Researcher: The target is the DUF1499 domain-containing protein from Prochlorothrix hollandica.

Target sequence: MFLKLSGQRPTNLGVTKGQLAPCPSSPNCVSSQADSSDAVHYIAPLALNGIKAGAAIAQLQAIIAALPRTTVIEASKTYLYVEFTSQLLGYVDDVEFFVDNKAKAVQVRSASRLGQSDLGVNRKRIETIRRQFTPGS

Starting binder sequence: MDKKLKEYLSYITEEDAADMKKLKELFSNKSEDFIIDVLKEKLNEKYKKNFTSEEVRKIYRYVLQ

In silico complex, binder last:
Amino acid sequence: MFLKLSGQRPTNLGVTKGQLAPCPSSPNCVSSQADSSDAVHYIAPLALNGIKAGAAIAQLQAIIAALPRTTVIEASKTYLYVEFTSQLLGYVDDVEFFVDNKAKAVQVRSASRLGQSDLGVNRKRIETIRRQFTPGS
Amino acid sequence: MDKKLKEYLSYITEEDAADMKKLKELFSNKSEDFIIDVLKEKLNEKYKKNFTSEEVRKIYRYVLQ
């Protein structure tokens, strides 16, 4: 019996007028562009620390290549979209990075396609990546 | 706690737990037995074990309590 739990790839992702898509009401989404008072959805962006956009994207790609079950869907000098697939059941989370030169930061969004709860997986993923992107913090 | 159950729980990652909870949410109109059958197949595949349905049910209930 085949049970496919990947869900359908969203069609509304990407950067529009400097913004990643907003999080839905479900708690299985974090975004650095959510209201900072929204403890459910807000996560701090990654600090750019003066590196150029292309170098930031390249560094993120290297970090992601070392993580399990990732698939790069789109990559440019300022944008990176990666699917993360869970090992047990094959759920897919959509993870985006956008180099925002005005904010001197990499904006992030990590969201599950299905369900409500993620037990903090999307937030933990971004914090793991932050540690590798900005070591020592 | 059952010594064997404690051993099995040591394998279960946070990602596995999140997957189990999401499965319950998505299939809330299905019996627990349906969920256990799905998890039994996947846990045995992932961990190369022969968990019984009863063992999987104990893991599931503990993780989701």
């Amino acid at each position: 019996m085949f049970l496919k739990l990947s869900g359908q790839r969203p069609t509304n992702l990407g950067v529009t007028k400097g913004q990643l898509a907003p999080c839905p009401s479900s708690p299985n989404c974090v975004s650095s562009q959510a209201d900072s008072s929204d403890a459910v959805h807000y996560i701090a962006p990654l600090a750019l620390n003066g590196i150029k956009a292309g170098a930031a994207i390249a560094q993120l790609q290297a970090i992601i290549a070392a993580l399990p079950r990732t698939t790069v869907i789109e990559a440019s000098k300022t944008y990176l979209y990666v699917e993360f697939t869970s090992q047990l059941l094959g759920y897919v989370d959509d993870v985006e990075f956008f180099v925002d030169n005005k904010a001197k930061a990499v904006q992030v969004r990590s969201a599950s396609r299905l369900g409500q709860s993620d037990l903090g997986v999307n937030r933990k993923r971004i914090e793991t990546i932050r540690r590798q992107f900005t070591p020592g913090s | 706690m059952d010594k064997k159950l404690k051993e099995y729980l040591s394998y279960i990652t946070e990602e596995d737990a999140a997957d189990m909870k999401k499965l319950k949410e998505l299939f809330s109109n299905k019996s627990e037995d349906f969920i256990i059958d799905v998890l039994k197949e996947k846990l045995n595949e992932k961990y190369k074990k022969n968990f019984t349905s009863e063992e999987v049910r104990k893991i599931y209930r503990y993780v989701l309590q």

Modeller: All structures and binding effects here are computed predictions, not measurements.

Researcher: What does L23A do in the binder's second helix?

Modeller: It is strongly disfavored by the calculation. Alanine keeps the backbone hydrogen bond to target Y91 but loses leucine's nonpolar contact with target L89. Neighboring binder K22 also loses its hydrogen bond to target S112, so leucine's bulk probably helps seat this stretch of helix.

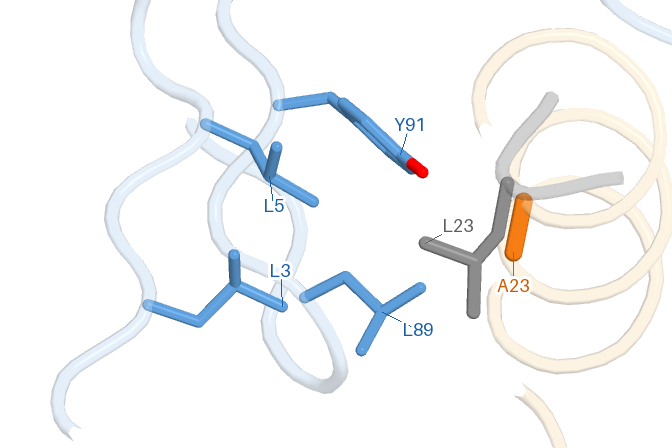
Binder L23A near target L3, L5, L89 and Y91, with the old side chain gray, the new one orange and target residues blue. In every panel, a dashed line is a polar contact in that particular model; the text follows the consensus of the predictions, so the two can differ.

Researcher: And D19T, one turn earlier?

Modeller: It is expected to hurt greatly. Aspartate hydrogen-bonds to target S86 and the L89 backbone while nestling among L88, L89 and Y91. The variant has no reliably modeled binding arrangement, perhaps because branched, neutral threonine cannot reproduce the carboxylate's bonding geometry.

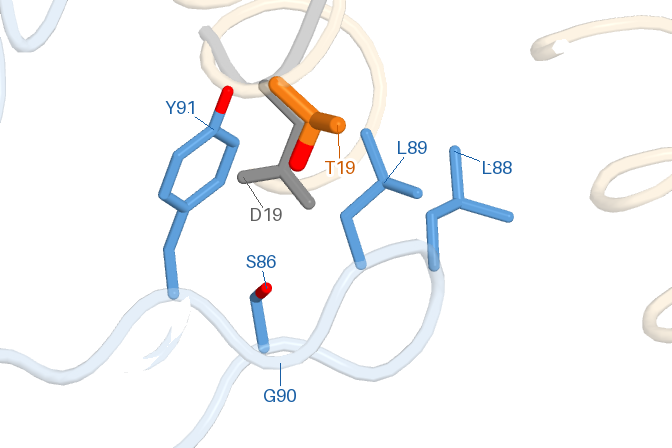
Binder D19T with target S86, L88, L89 and Y91.

Researcher: What about L26P, further along that helix?

Modeller: It is far inferior by the score. Leucine rests against target Y91 and L114, whereas proline leaves the binder's placement uncertain. Lost hydrophobic contact and a distorted helix are both plausible causes.

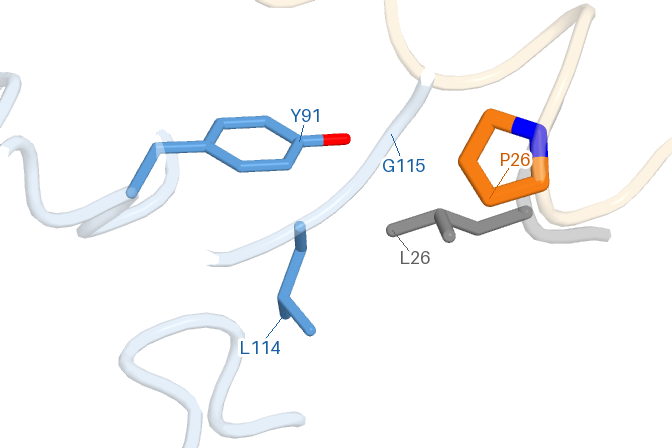
Binder L26P beside target Y91, L114 and G115.

Researcher: How does K22I fare in the same helix?

Modeller: It is predicted to destabilize the complex substantially. Lysine lies along target Y91, L114 and G115, hydrogen-bonding to S112 and the L114 backbone. Isoleucine retains only the Y91 contact. This site appears to need a long chain with a polar tip.

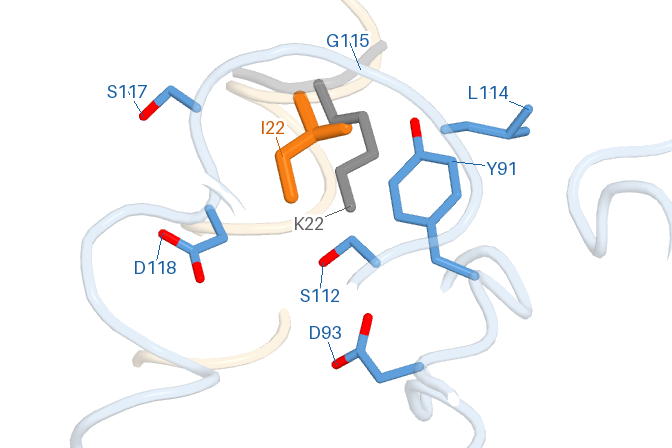
Binder K22I with target Y91, D93, S112, L114 and G115.

Researcher: Suppose the second helix takes E25K and F27A together.

Modeller: The calculation heavily disfavors the pair. In the incumbent, still the starting design, E25 hydrogen-bonds to the target loop at Q116 and S117, and F27 touches target L3 and L5. The variant cannot be placed dependably, and this comparison cannot separate charge reversal from loss of the ring.

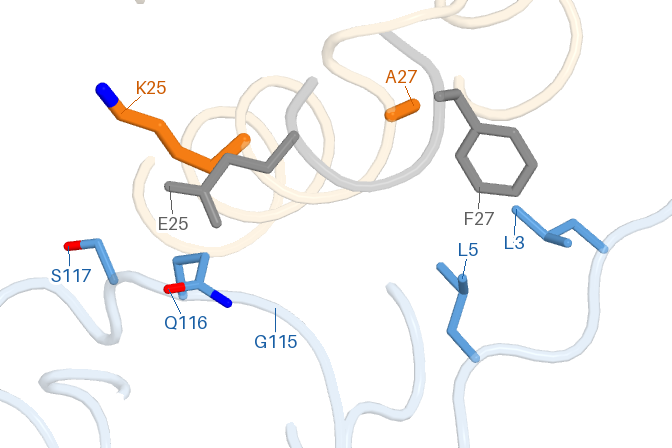
Binder E25K and F27A with target L3, L5, Q116 and S117.

Researcher: And K22I combined with E25M?

Modeller: That is also expected to hurt greatly. No trustworthy arrangement emerges. The new nonpolar side chains cannot supply the original hydrogen bonds to the target's S112 to S117 stretch, but K22I is already costly alone, so methionine's share is unclear.

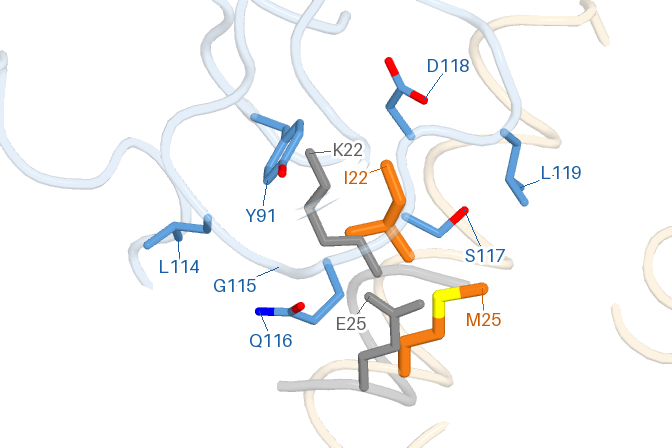
Binder K22I and E25M near target Y91, L114, Q116 and S117.

Researcher: What happens with K21Q, also in the second helix?

Modeller: It is favored by the calculation and becomes the incumbent. Glutamine touches target S117 and L119 just as lysine does. The difference appears next door, where binder K22 trades contacts with target L114 and G115 for a salt bridge to D93 and contact with D118. Removing the adjacent positive charge may help K22 settle there.

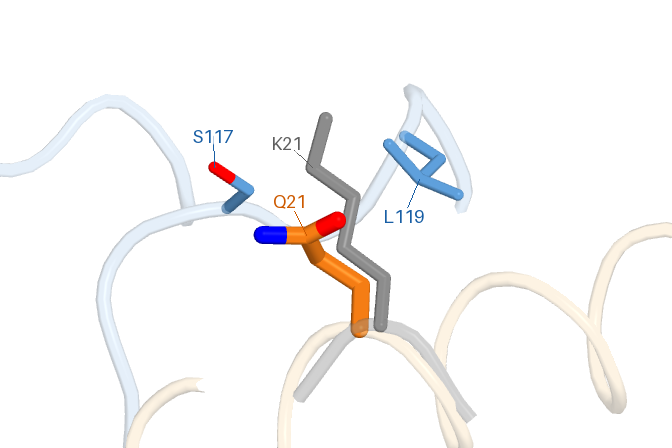
Binder K21Q beside target S117 and L119.

Researcher: What does L43M do in the binder's third helix?

Modeller: It is inferior to the incumbent by the score. Leucine sits against target L88, which methionine only grazes. The branched shape probably fits this nonpolar spot better than a flexible, unbranched chain.

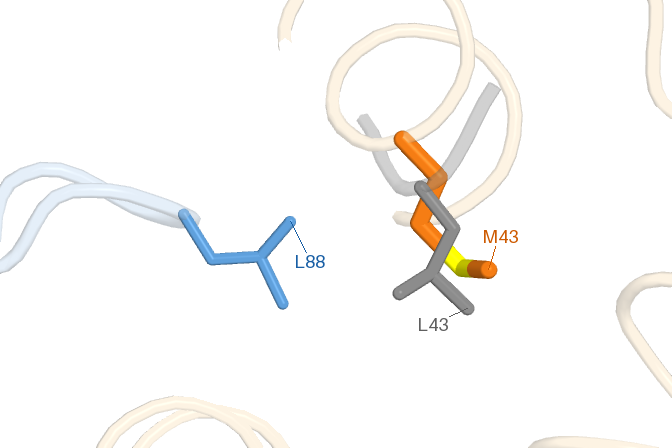
Binder L43M beside target L88.

Researcher: Back in the second helix, what about E25R with L26F?

Modeller: They are predicted to destabilize the complex severely. Arginine cannot accept hydrogen bonds from target Q116 and S117 as glutamate can, and phenylalanine may crowd leucine's place against target Y91 and L114. Without a reliable structure for the variant, either explanation is tentative.

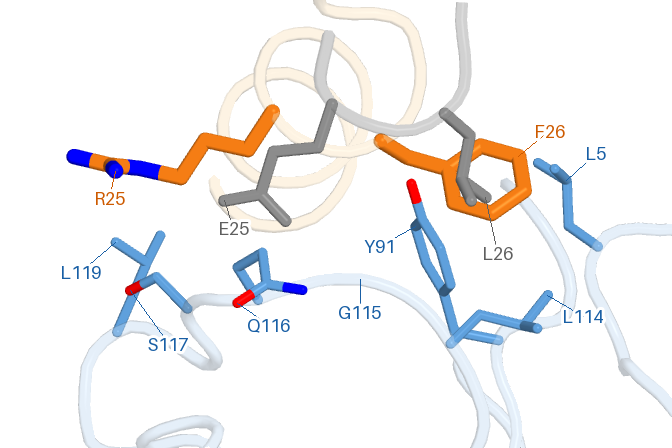
Binder E25R and L26F with target Y91, L114, Q116 and S117.

Researcher: And E14D with F27A, at opposite ends of that helix?

Modeller: The pair is expected to help, and both join K21Q in the incumbent. The shorter aspartate keeps the salt bridge to target K124, alanine gives up contact with target L3, and binder K22 regains contact with target L114. Neither substitution can be credited alone. Still, the ring seems dispensable here, which points toward E25K as the problem in the earlier F27A pair.

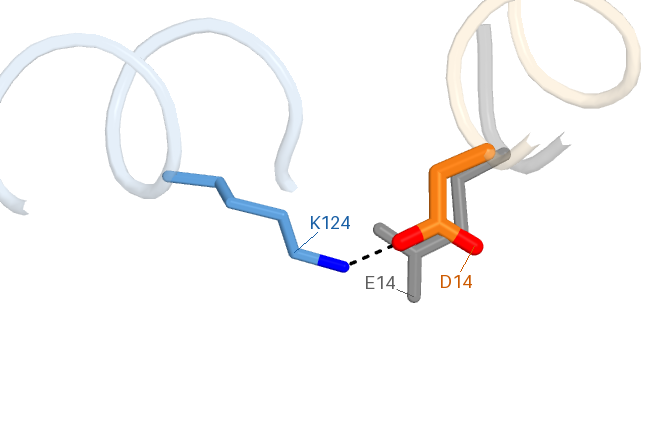
Binder E14D beside target K124.

Researcher: What if D14E and Q21K restore those original residues?

Modeller: The calculation disfavors the reversal, so D14 and Q21 stay. The salt bridge to target K124 and the contacts with S117 and L119 persist, while binder A18 shifts from target V121 to L119. These contacts explain little, though the result agrees with the earlier preference for glutamine.

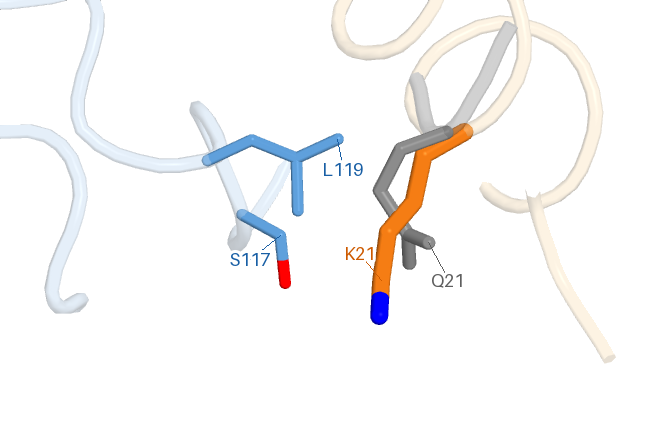
Binder Q21K with target S117 and L119.

Researcher: How does L43A fare in the third helix?

Modeller: By the score, it is far inferior. Alanine scarcely reaches target L88, and binder K46 loses its contact with that leucine too. Together with the methionine variant, this suggests that both size and shape matter at binder position 43.

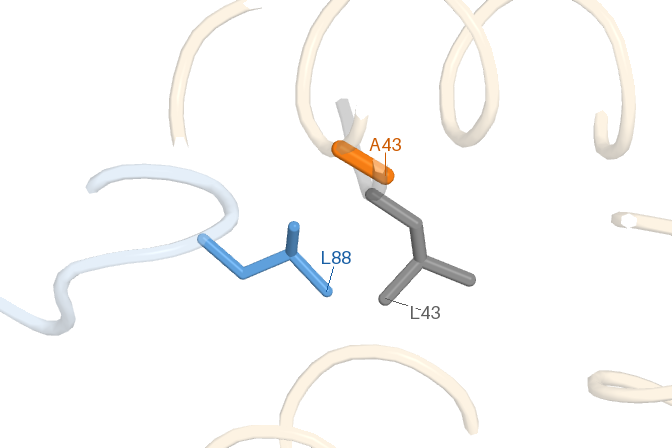
Binder L43A beside target L88.

Researcher: What about L23P and E25Q in the second helix?

Modeller: They are strongly disfavored by the calculation. Glutamine preserves the hydrogen bonds to the target's Q116 and S117 backbone. Proline touches target L89 and Y91, where leucine touches L3 and L89, and binder E15 loses its hold on target S86 and Q87. Helix distortion by proline is a plausible cause, though it is not isolated here.

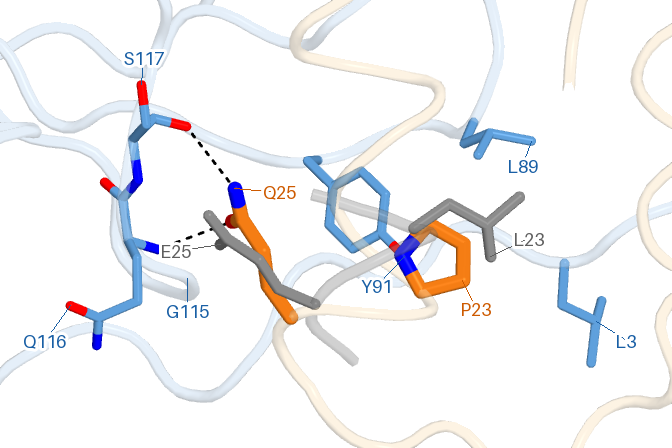
Binder L23P and E25Q with target L3, L89, Y91, Q116 and S117.

Researcher: And Q21Y together with F34Y, a third-helix substitution?

Modeller: This variant is expected to hurt. Binder Y21 keeps glutamine's contact with target L119 but loses S117. Binder Y34 only brushes target L3, where phenylalanine has no stable partner. The ring at 21 may suit the loop less well, but either substitution could be responsible.

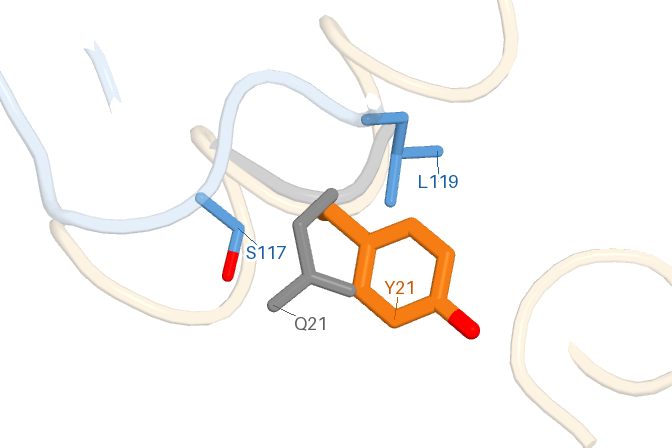
Binder Q21Y near target S117 and L119.

Researcher: What comes of A17M with M20R in the second helix?

Modeller: A large destabilization is predicted. Binder position 17 remains at the fringe of target L119, while arginine abandons methionine's contact with target L88 and merely skims L89 and L119. Binder Q21 and K22 also lose contacts with the target loop. Placing a charge beside these leucines is the likelier culprit, though the substitutions come together.

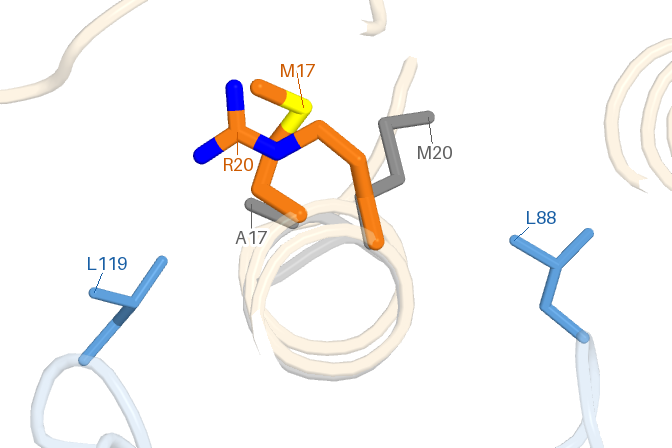
Binder A17M and M20R with target L88 and L119.

Researcher: What does E55D do in the binder's fourth helix?

Modeller: The score is essentially unchanged, and the incumbent keeps E55. Neither residue has a lasting contact with the target, and the charge is conserved, which probably explains the indifference.

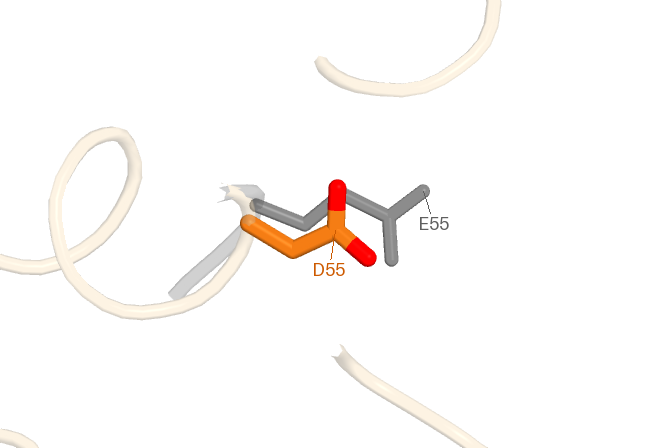
Binder E55D, with no target residue close enough to be drawn.

Researcher: And K40V with K46V in the third helix?

Modeller: They are predicted to stabilize the complex, and both enter the incumbent. Binder position 40 has no steady target partner before or after. V46 keeps lysine's contacts with target Q87 and L88, while binder D16 and Y47 gain hydrogen bonds to Q87. A compact nonpolar side chain may suit L88 and leave room for those bonds, but a contribution from K40V cannot be excluded.

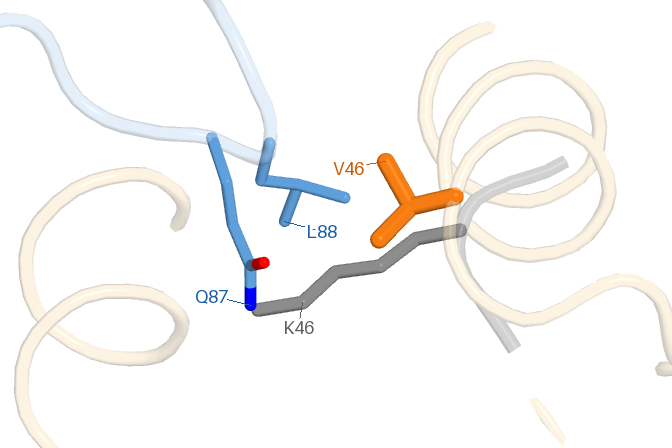
Binder K46V beside target Q87 and L88.

Researcher: How about D14Q and D19M in the second helix?

Modeller: That variant is far inferior by the score. Glutamine replaces the salt bridge to target K124 with hydrogen bonds to K124 and the L119 backbone. Methionine still lies among target L88, L89 and Y91 but loses aspartate's hydrogen bonds to S86 and the L89 backbone. Alongside D19T, this suggests that filling the space is insufficient, although the lost salt bridge may also matter.

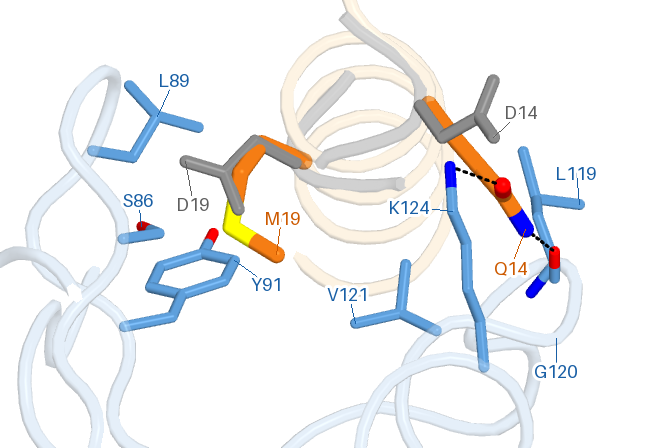
Binder D14Q and D19M with target S86, L89, Y91, L119 and K124.

Researcher: What does E25N do on its own?

Modeller: It is disfavored by the calculation. Glutamate hydrogen-bonds to the backbone of target Q116 and S117, which asparagine hardly reaches. Binder K22 also loses its hold on target L114. The shorter, neutral side chain seems unable to anchor this loop.

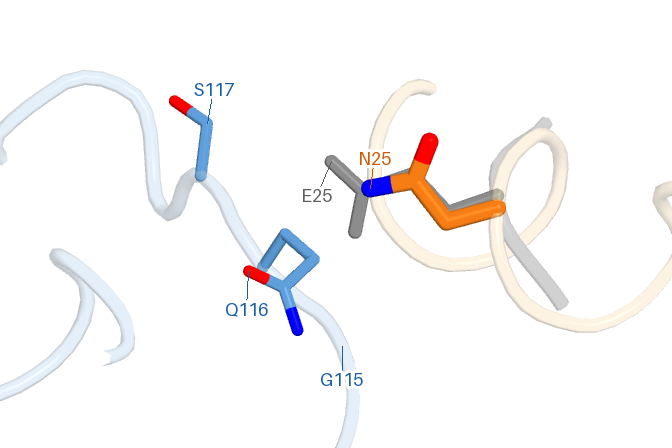
Binder E25N near target G115, Q116 and S117.

Researcher: Which design is best overall?

Modeller: The incumbent carrying E14D, K21Q, F27A, K40V and K46V. It is far superior to the starting design by the score, and its interface is predicted with confidence.

Final binder sequence: MDKKLKEYLSYITDEDAADMQKLKELASNKSEDFIIDVLVEKLNEVYKKNFTSEEVRKIYRYVLQ

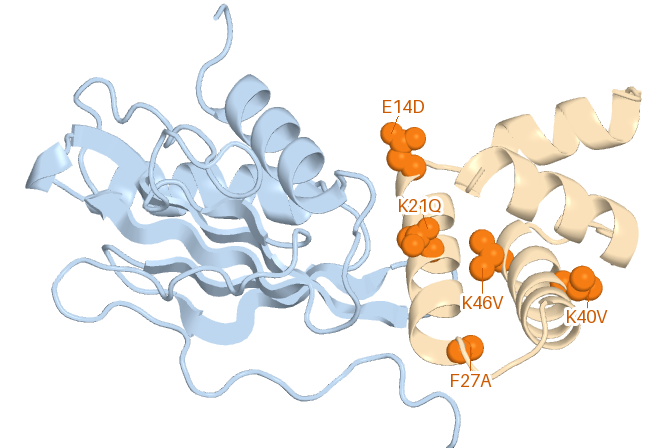
The whole final complex, with the target pale blue, the binder pale orange and side chains that differ from the start as orange spheres.

Researcher: What does this target want from a binder?

Modeller: The predictions favor a second helix with precisely placed polar groups. Binder D19 supplies a short carboxylate to target S86 and the L89 backbone. Binder K22 extends a positive tip to target D93 and S112, and binder E25 has the reach to accept hydrogen bonds from the target's Q116 and S117 backbone. Acidic binder residues 14 and 15 pair with target K124 and R69, respectively, though position 15 is never varied. At binder position 21, neutral glutamine is preferred to lysine.

They also favor nonpolar cover for the target's hydrophobic residues: binder M20 and L43 on target L88, binder L23 on target L89, and binder L26 on target Y91 and L114. Binder V46 fits beside target Q87 and L88, with the caveat that its benefit appears only together with V40.

The calculations argue against shrinking binder L23 or L43, putting methionine at 43, removing the polar groups of D19 or K22, or shortening E25 to asparagine. Proline in the second helix also looks costly, as does positive charge at 20 or 25, although the evidence on charge comes only from paired substitutions.